Interviewer: What is the starting design, and how does it sit against its target, methionine--tRNA ligase from the Patescibacteria group?

The target sequence: MVTHDDFKKIEIRVGEILSAERLEGSEKLLKLSVDLGEERPRQVIAGIAPFFLDPFVLVGKRCAFAANLEPRQILGEISEAMILAAASKQSLSLLEVGSAIPSGMLIR

The starting minibinder, 93 residues long: SFAMLDEFVEILEELIAKVKDPELKAAMEKELAKFKKAFEEFKAQGPASEHEIRRFLARGIAGFNDVFDEIGNENAREVNEEFGKRVVKLLKQ

Co-folded model of the target and the binder:
Amino acid sequence: MVTHDDFKKIEIRVGEILSAERLEGSEKLLKLSVDLGEERPRQVIAGIAPFFLDPFVLVGKRCAFAANLEPRQILGEISEAMILAAASKQSLSLLEVGSAIPSGMLIR
Amino acid sequence: SFAMLDEFVEILEELIAKVKDPELKAAMEKELAKFKKAFEEFKAQGPASEHEIRRFLARGIAGFNDVFDEIGNENAREVNEEFGKRVVKLLKQ
């Protein structure tokens, strides 16, 4: 069991996807540029490529991101946040937020 | 420089000129007019960073993606495919 105080340590924020492309050398990874309400976008490496044949459809979507994880190196690229998704064996759905909510808004 | 946003407008004007379906054409014209109005207001705020320009562009892209999804017919799929090709190239500059 996690406490409510433990849960509050995770910052889940609205991020707007500015670009999306397949990561070279991978069938599973997308490279995203994400606006999280900061001066510069963050790069996010996400294992969602099989569910998005054309990653361009993601541009402009406002999604939920875990924004305070330690950066990770994935196939030579730095991932600076994590996109949240609900997935089964056959399908994946991103957690999207309506257009009135600004980038970087805390989700709680 | 707002050149990326100018090029986006040019791409959409060229695509609209080729649209066969009148409902799609009208929807794209309306969306482009909305984008142009927002773009004039954006320019009036003064110089913008590359991040701010790409953010503005991404919102414009999302607006057109919504138009193509809402119309959803064969002509919309054809135009959307060309839209994607042209704009992906623009984003990589």

Designer: All the structures and outcomes here are computed predictions rather than laboratory measurements. Along binder helix 3, H51 lies against target D35 and the loop from E38 to P41. Binder R55 and R59 pair with target D35 and E16, while binder A58, I61 and A62 meet target L18, F56, V59 and G60. From binder helix 4, F83, V87 and V88 gather around target F56.

Interviewer: Round 1 changes the binder with H51V and N65M. What happens?

Designer: H51 hydrogen-bonds to target D35 and the E38 backbone, and N65 grazes target F56, V57 and V59. The variant ranks lower and has no reliable placement. Valine cannot make those hydrogen bonds, which may matter, but either change could be responsible.

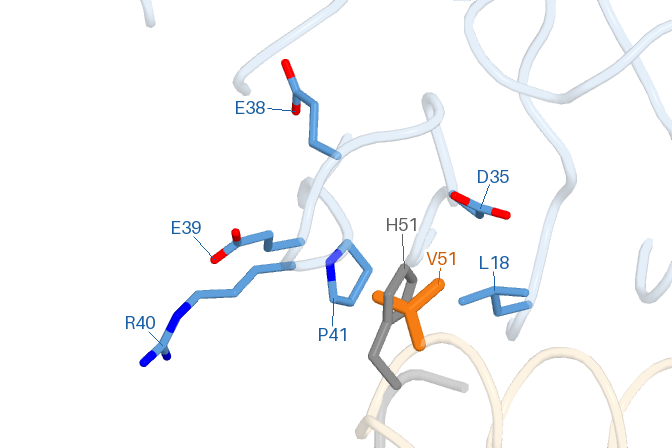
H51V near target D35 and E38 to P41, with the old side chain gray, the new one orange and target residues blue. These views use one predicted model apiece and draw its polar contacts as dashes; the text goes by what most predictions agree on, which may be fewer bonds.

Interviewer: What about R59Q and I61M in round 2?

Designer: R59 forms a salt bridge with target E16, and I61 rests against target F56 and V59. This is a poorer predicted binder, with uncertain contacts. Glutamine gives up the charge, and flexible methionine may fit less snugly than isoleucine.

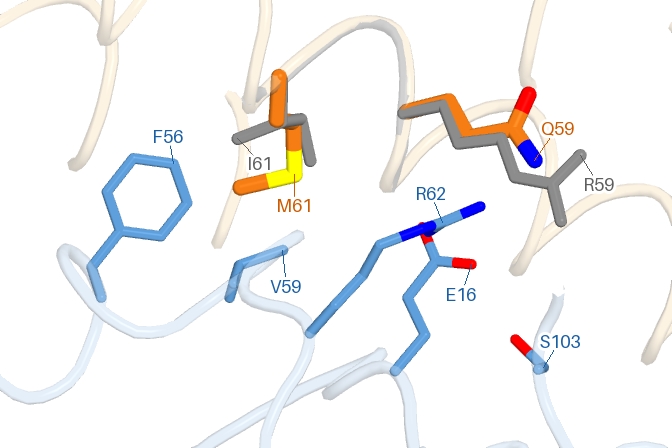
R59Q and I61M, overlaid on the parent's pose, near target E16, F56 and V59.

Interviewer: Round 3 pairs A62G with N80F.

Designer: A62 touches target G60, while N80 has no lasting contact. The pair ranks far higher and becomes the parent sequence. G62 only brushes target V59 and G60, F80 lies against target F56 and V57, and binder N65 gains a hydrogen bond to the target's F56 backbone. The new ring probably buries that hydrophobic patch, though the room left by glycine could also help.

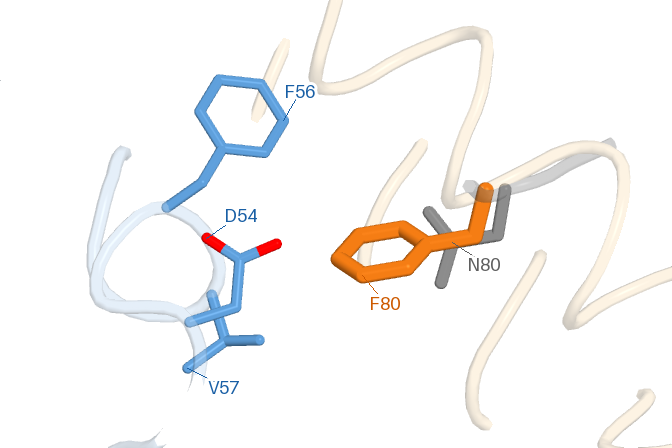
N80F beside target D54, F56 and V57.

Interviewer: How do H51N and N65M fare in round 4?

Designer: H51 holds target D35 and the adjoining loop, and N65 has its new bond to the target backbone. Replacing them is expected to reduce affinity sharply. No dependable pose emerges, but asparagine offers less surface than histidine, and methionine's side chain would probably forfeit the backbone bond.

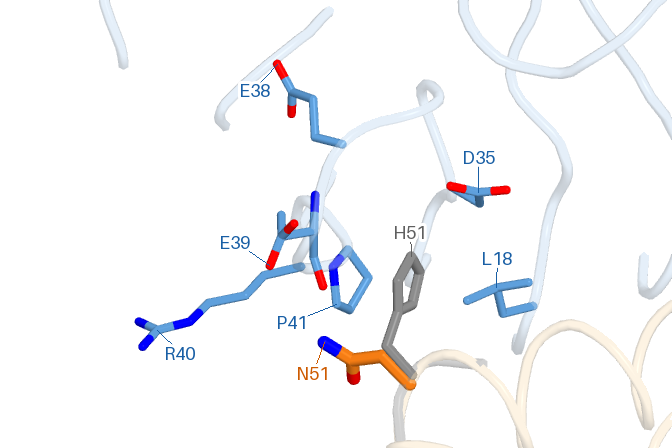
H51N, overlaid on the parent's pose, near target D35 and E38 to P41.

Interviewer: And R55Q with R59N in round 5?

Designer: These arginines form salt bridges with target D35 and E16, respectively. The variant ranks far lower and cannot be placed with confidence. Neutral amides are likely weaker partners for these acidic residues.

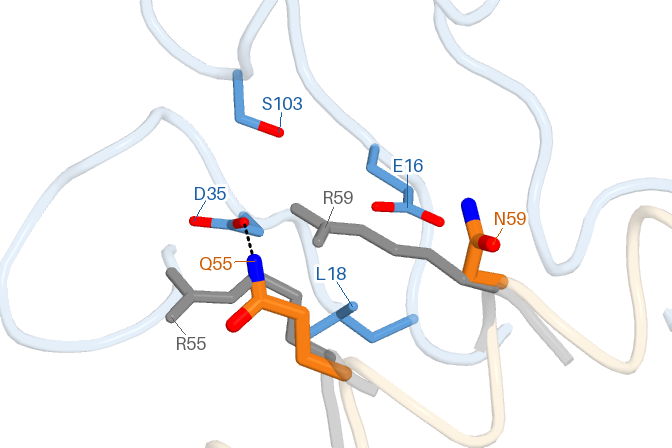
R55Q and R59N with target E16, L18 and D35.

Interviewer: Round 6 brings H51I and I61Y.

Designer: H51 sits against target D35 and the loop, and I61 against target F56 and V59. The result is a much poorer predicted binder whose position is unresolved. Isoleucine lacks histidine's ring and polar atoms, and tyrosine may be too bulky at 61.

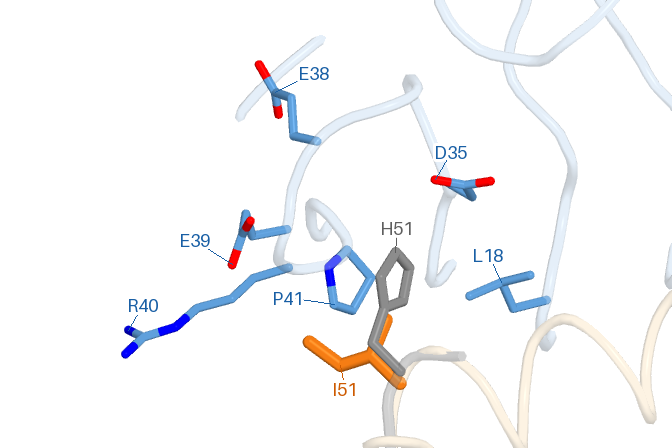
H51I, overlaid on the parent's pose, beside target D35 and E38 to P41.

Interviewer: What do A58H and F83L do in round 7?

Designer: A58 touches target L18, and F83 meets target F56. Together the changes rank far lower, leaving no trustworthy contacts. Histidine may crowd a space suited to alanine, while leucine gives up contact between aromatic rings.

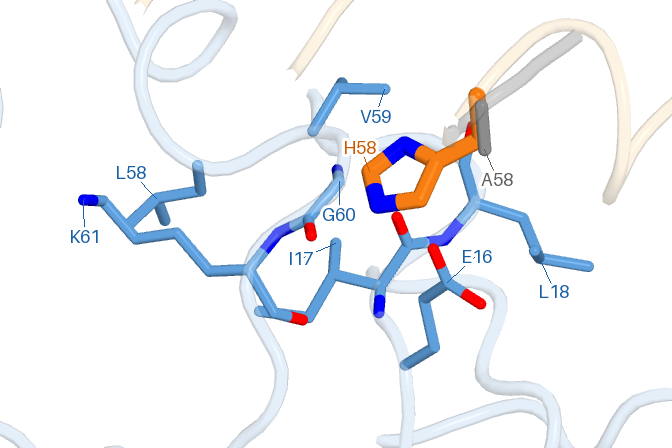
A58H, overlaid on the parent's pose, near target E16, L18 and V59.

Interviewer: Round 8 combines H51K and F80N.

Designer: H51 bonds to target D35 and E38, and F80 covers target F56 and V57. Predicted affinity drops steeply, and the pose is uncertain. Restoring asparagine presumably uncovers the hydrophobic patch, though the lysine may be costly too.

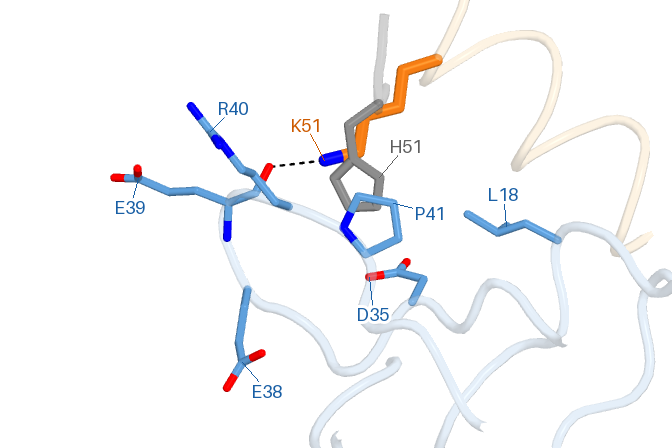
H51K with target L18, D35 and E38 to P41.

Interviewer: What comes of A58E and R59S in round 9?

Designer: A58 lies against target L18, and R59 pairs with target E16. This variant ranks far below the parent sequence, without a clear placement. Adding a negative charge and removing a positive one plausibly works against this acidic surface.

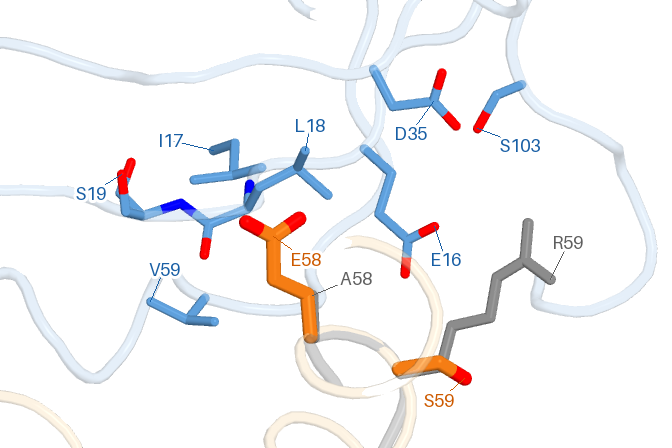
A58E and R59S, overlaid on the parent's pose, near target E16, L18 and D35.

Interviewer: Round 10 has R55K and G62R.

Designer: R55 forms a salt bridge with target D35, and G62 skims target V59 and G60. The pair is expected to enhance affinity, and both changes enter the parent sequence. K55 keeps the salt bridge and also touches target L18. Binder R62 lies along target G60 and K61 and hydrogen-bonds to the G60 backbone. Either set of added contacts could explain the gain.

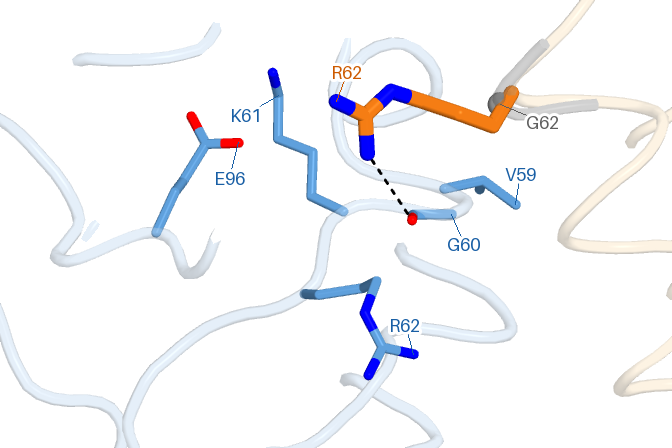
G62R beside target V59, G60 and K61.

Interviewer: How about A58Y and R62E in round 11?

Designer: A58 meets target L18, and binder R62 bonds to the target's G60 backbone. This is a far poorer predicted binder, with no reliable pose. Tyrosine may not fit at 58, and glutamate cannot donate a hydrogen bond to a backbone carbonyl as arginine can.

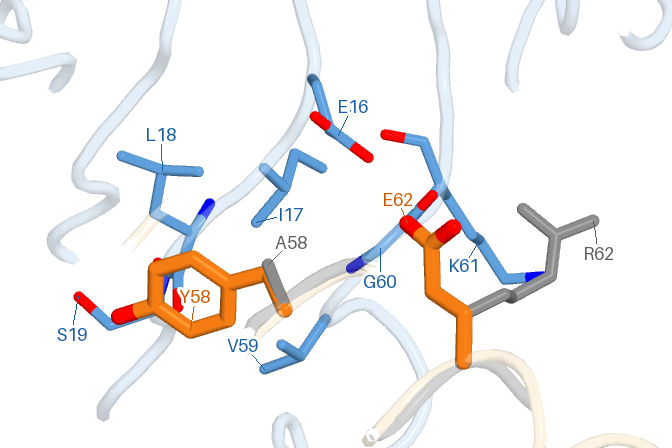
A58Y and R62E, overlaid on the parent's pose, near target L18, G60 and K61.

Interviewer: Round 12 makes the changes R62K and F83D.

Designer: Binder R62 contacts target G60 and K61, and F83 leans on target F56. The variant ranks far lower, and its contacts are unresolved. A charged aspartate beside that aromatic ring is a likely penalty, so we cannot tell whether lysine alone would serve at 62.

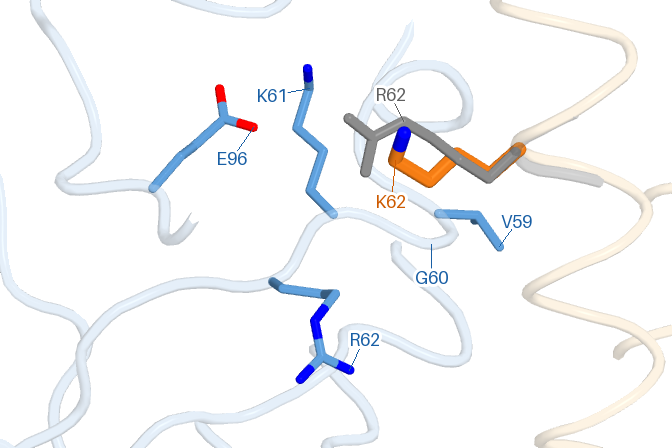
R62K, overlaid on the parent's pose, near target V59, G60 and K61.

Interviewer: What does H51K do by itself in round 13?

Designer: H51 bonds to target D35 and E38 and rests against target E39, R40 and P41. The change is expected to reduce affinity greatly. Lysine forms a salt bridge with D35 and keeps the E38 backbone bond and P41 contact, but loses E39 and R40. Covering the target loop seems to matter more than adding a charge pair.

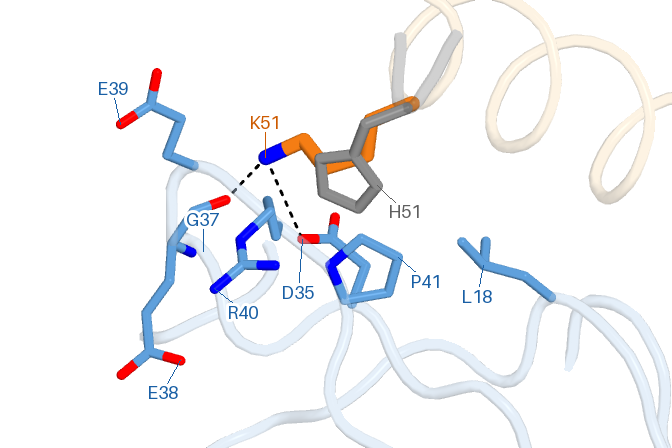
H51K beside target D35 and G37 to P41.

Interviewer: And H51I with K55H in round 14?

Designer: H51 spans target D35 and the loop, while K55 touches target L18 and pairs with D35. The combination ranks far lower. I51 still meets D35 and the loop, but without hydrogen bonds. H55 hydrogen-bonds to target E16 and D35, giving up the salt bridge and L18. Those new bonds apparently do not offset the combined losses.

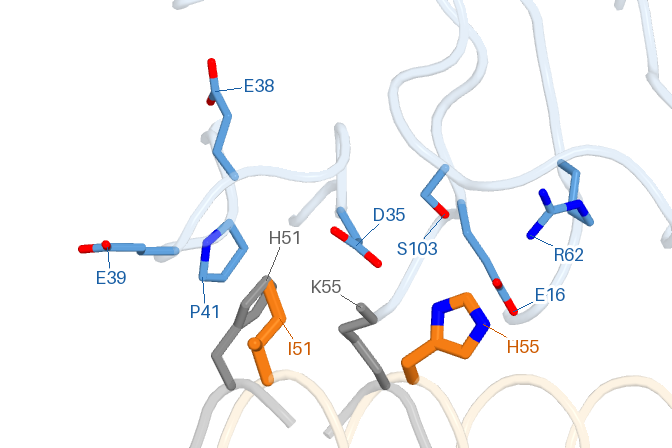
H51I and K55H with target E16, D35, E39 and P41.

Interviewer: Round 15 is E81A.

Designer: E81, on binder helix 4, has no consistent target contact. The ranking is about level, so the parent sequence stays. Alanine makes no steady contact either, which probably explains the indifference.

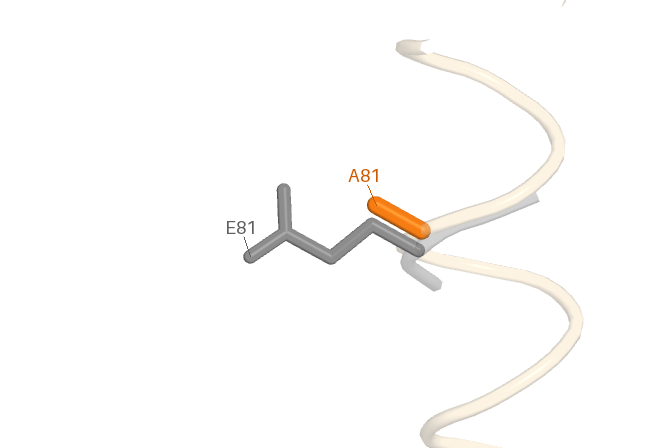
E81A, with no target residue close enough to draw.

Interviewer: What happens with N65L in round 16?

Designer: N65 hydrogen-bonds to the target's F56 backbone. Leucine gives a better predicted binder and joins the parent sequence. It nestles against target F56 and V57, while binder F80 loses F56 but keeps V57. Binder R62 shifts its backbone bonding from target G60 to V57 and V59. Hydrophobic cover here seems worth more than the old hydrogen bond. Methionine is also hydrophobic, but N65M appears only alongside H51 changes, which obscure its effect.

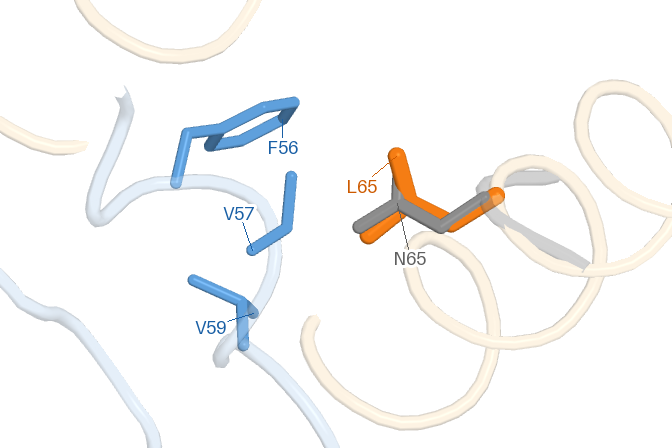
N65L beside target F56, V57 and V59.

Interviewer: Round 17 pairs R54K with G84V.

Designer: R54 only grazes target L18, as G84 does target F56. The variant ranks far lower. K54 remains marginal, and V84 now presses against F56. The contacts do not explain the drop, although valine might crowd an already well-surrounded ring.

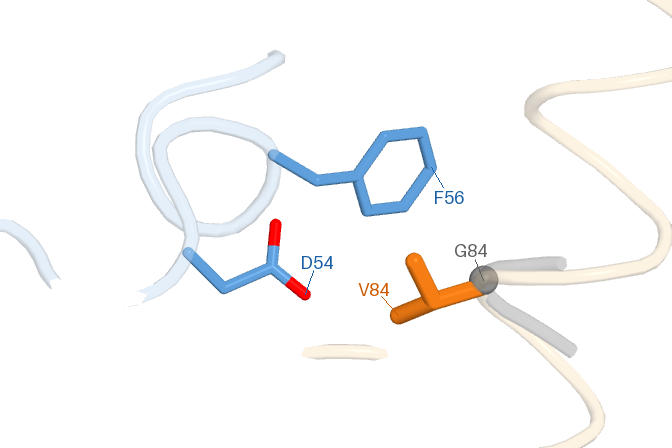
G84V near target D54 and F56.

Interviewer: What about E14D and H51F in round 18?

Designer: E14, on binder helix 1, has no steady target contact, and H51 bonds to target D35 and the loop. Predicted affinity is essentially unchanged, and neither change is kept. D14 likewise makes no lasting contact. F51 covers target L18, D35, E39, R40 and P41 without hydrogen bonds, and binder K55 loses its salt bridge. A flat ring's broad contact may make up for those polar losses.

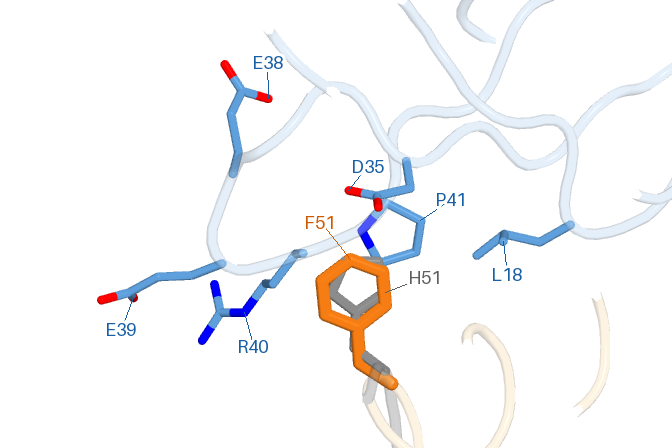
H51F with target L18, D35 and E38 to P41.

Interviewer: Round 19 applies E81A to the present parent sequence.

Designer: E81 still has no stable partner on the target. The variant ranks about the same and is not carried forward. Alanine gains no contact, again suggesting that this position contributes little.

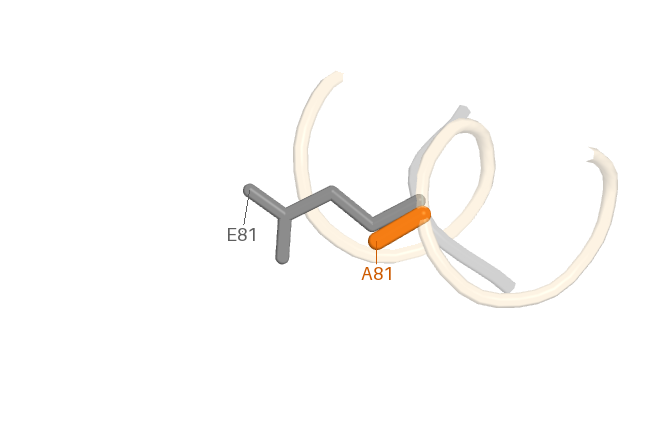
E81A, with no target residue near enough to show.

Interviewer: Which design is best overall?

Designer: The one from round 16, carrying R55K, A62R, N65L and N80F relative to the start. It ranks far higher than the starting design, and its interface is predicted with confidence.

Its sequence: SFAMLDEFVEILEELIAKVKDPELKAAMEKELAKFKKAFEEFKAQGPASEHEIRKFLARGIRGFLDVFDEIGNENAREVFEEFGKRVVKLLKQ

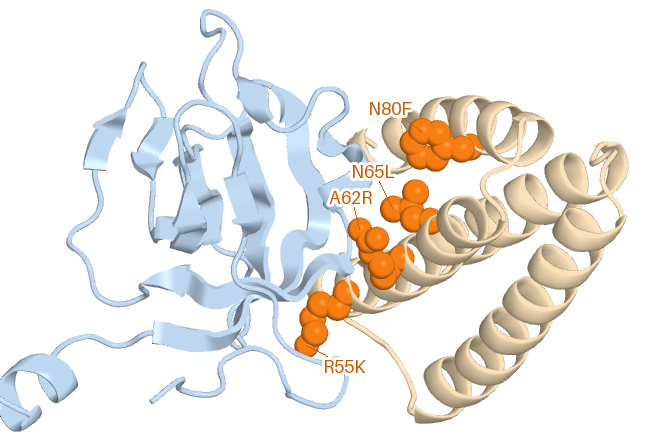
The final complex, with the target pale blue, the binder pale orange and side chains that differ from the start as orange spheres.

Interviewer: So what does this target want from a binder?

Designer: The predictions favor hydrophobic cover over target F56, V57 and V59, supplied by binder I61, L65, F80, F83, V87 and V88. Beside that patch, they favor positive side chains at binder 55 and 59 for target D35 and E16, and arginine at binder 62 to reach the target backbone. Binder 51 appears to need a flat ring against the target loop, either histidine or, about equally, phenylalanine. Small alanine suits binder 58, opposite target L18.

The clearest thing to avoid is lysine at binder 51. The predictions also lean against neutralizing binder 55 and 59, adding bulk at 58, 61 or 84, and placing acids at 58, 62 or 83, though those lessons come from paired changes and are less certain for any one position.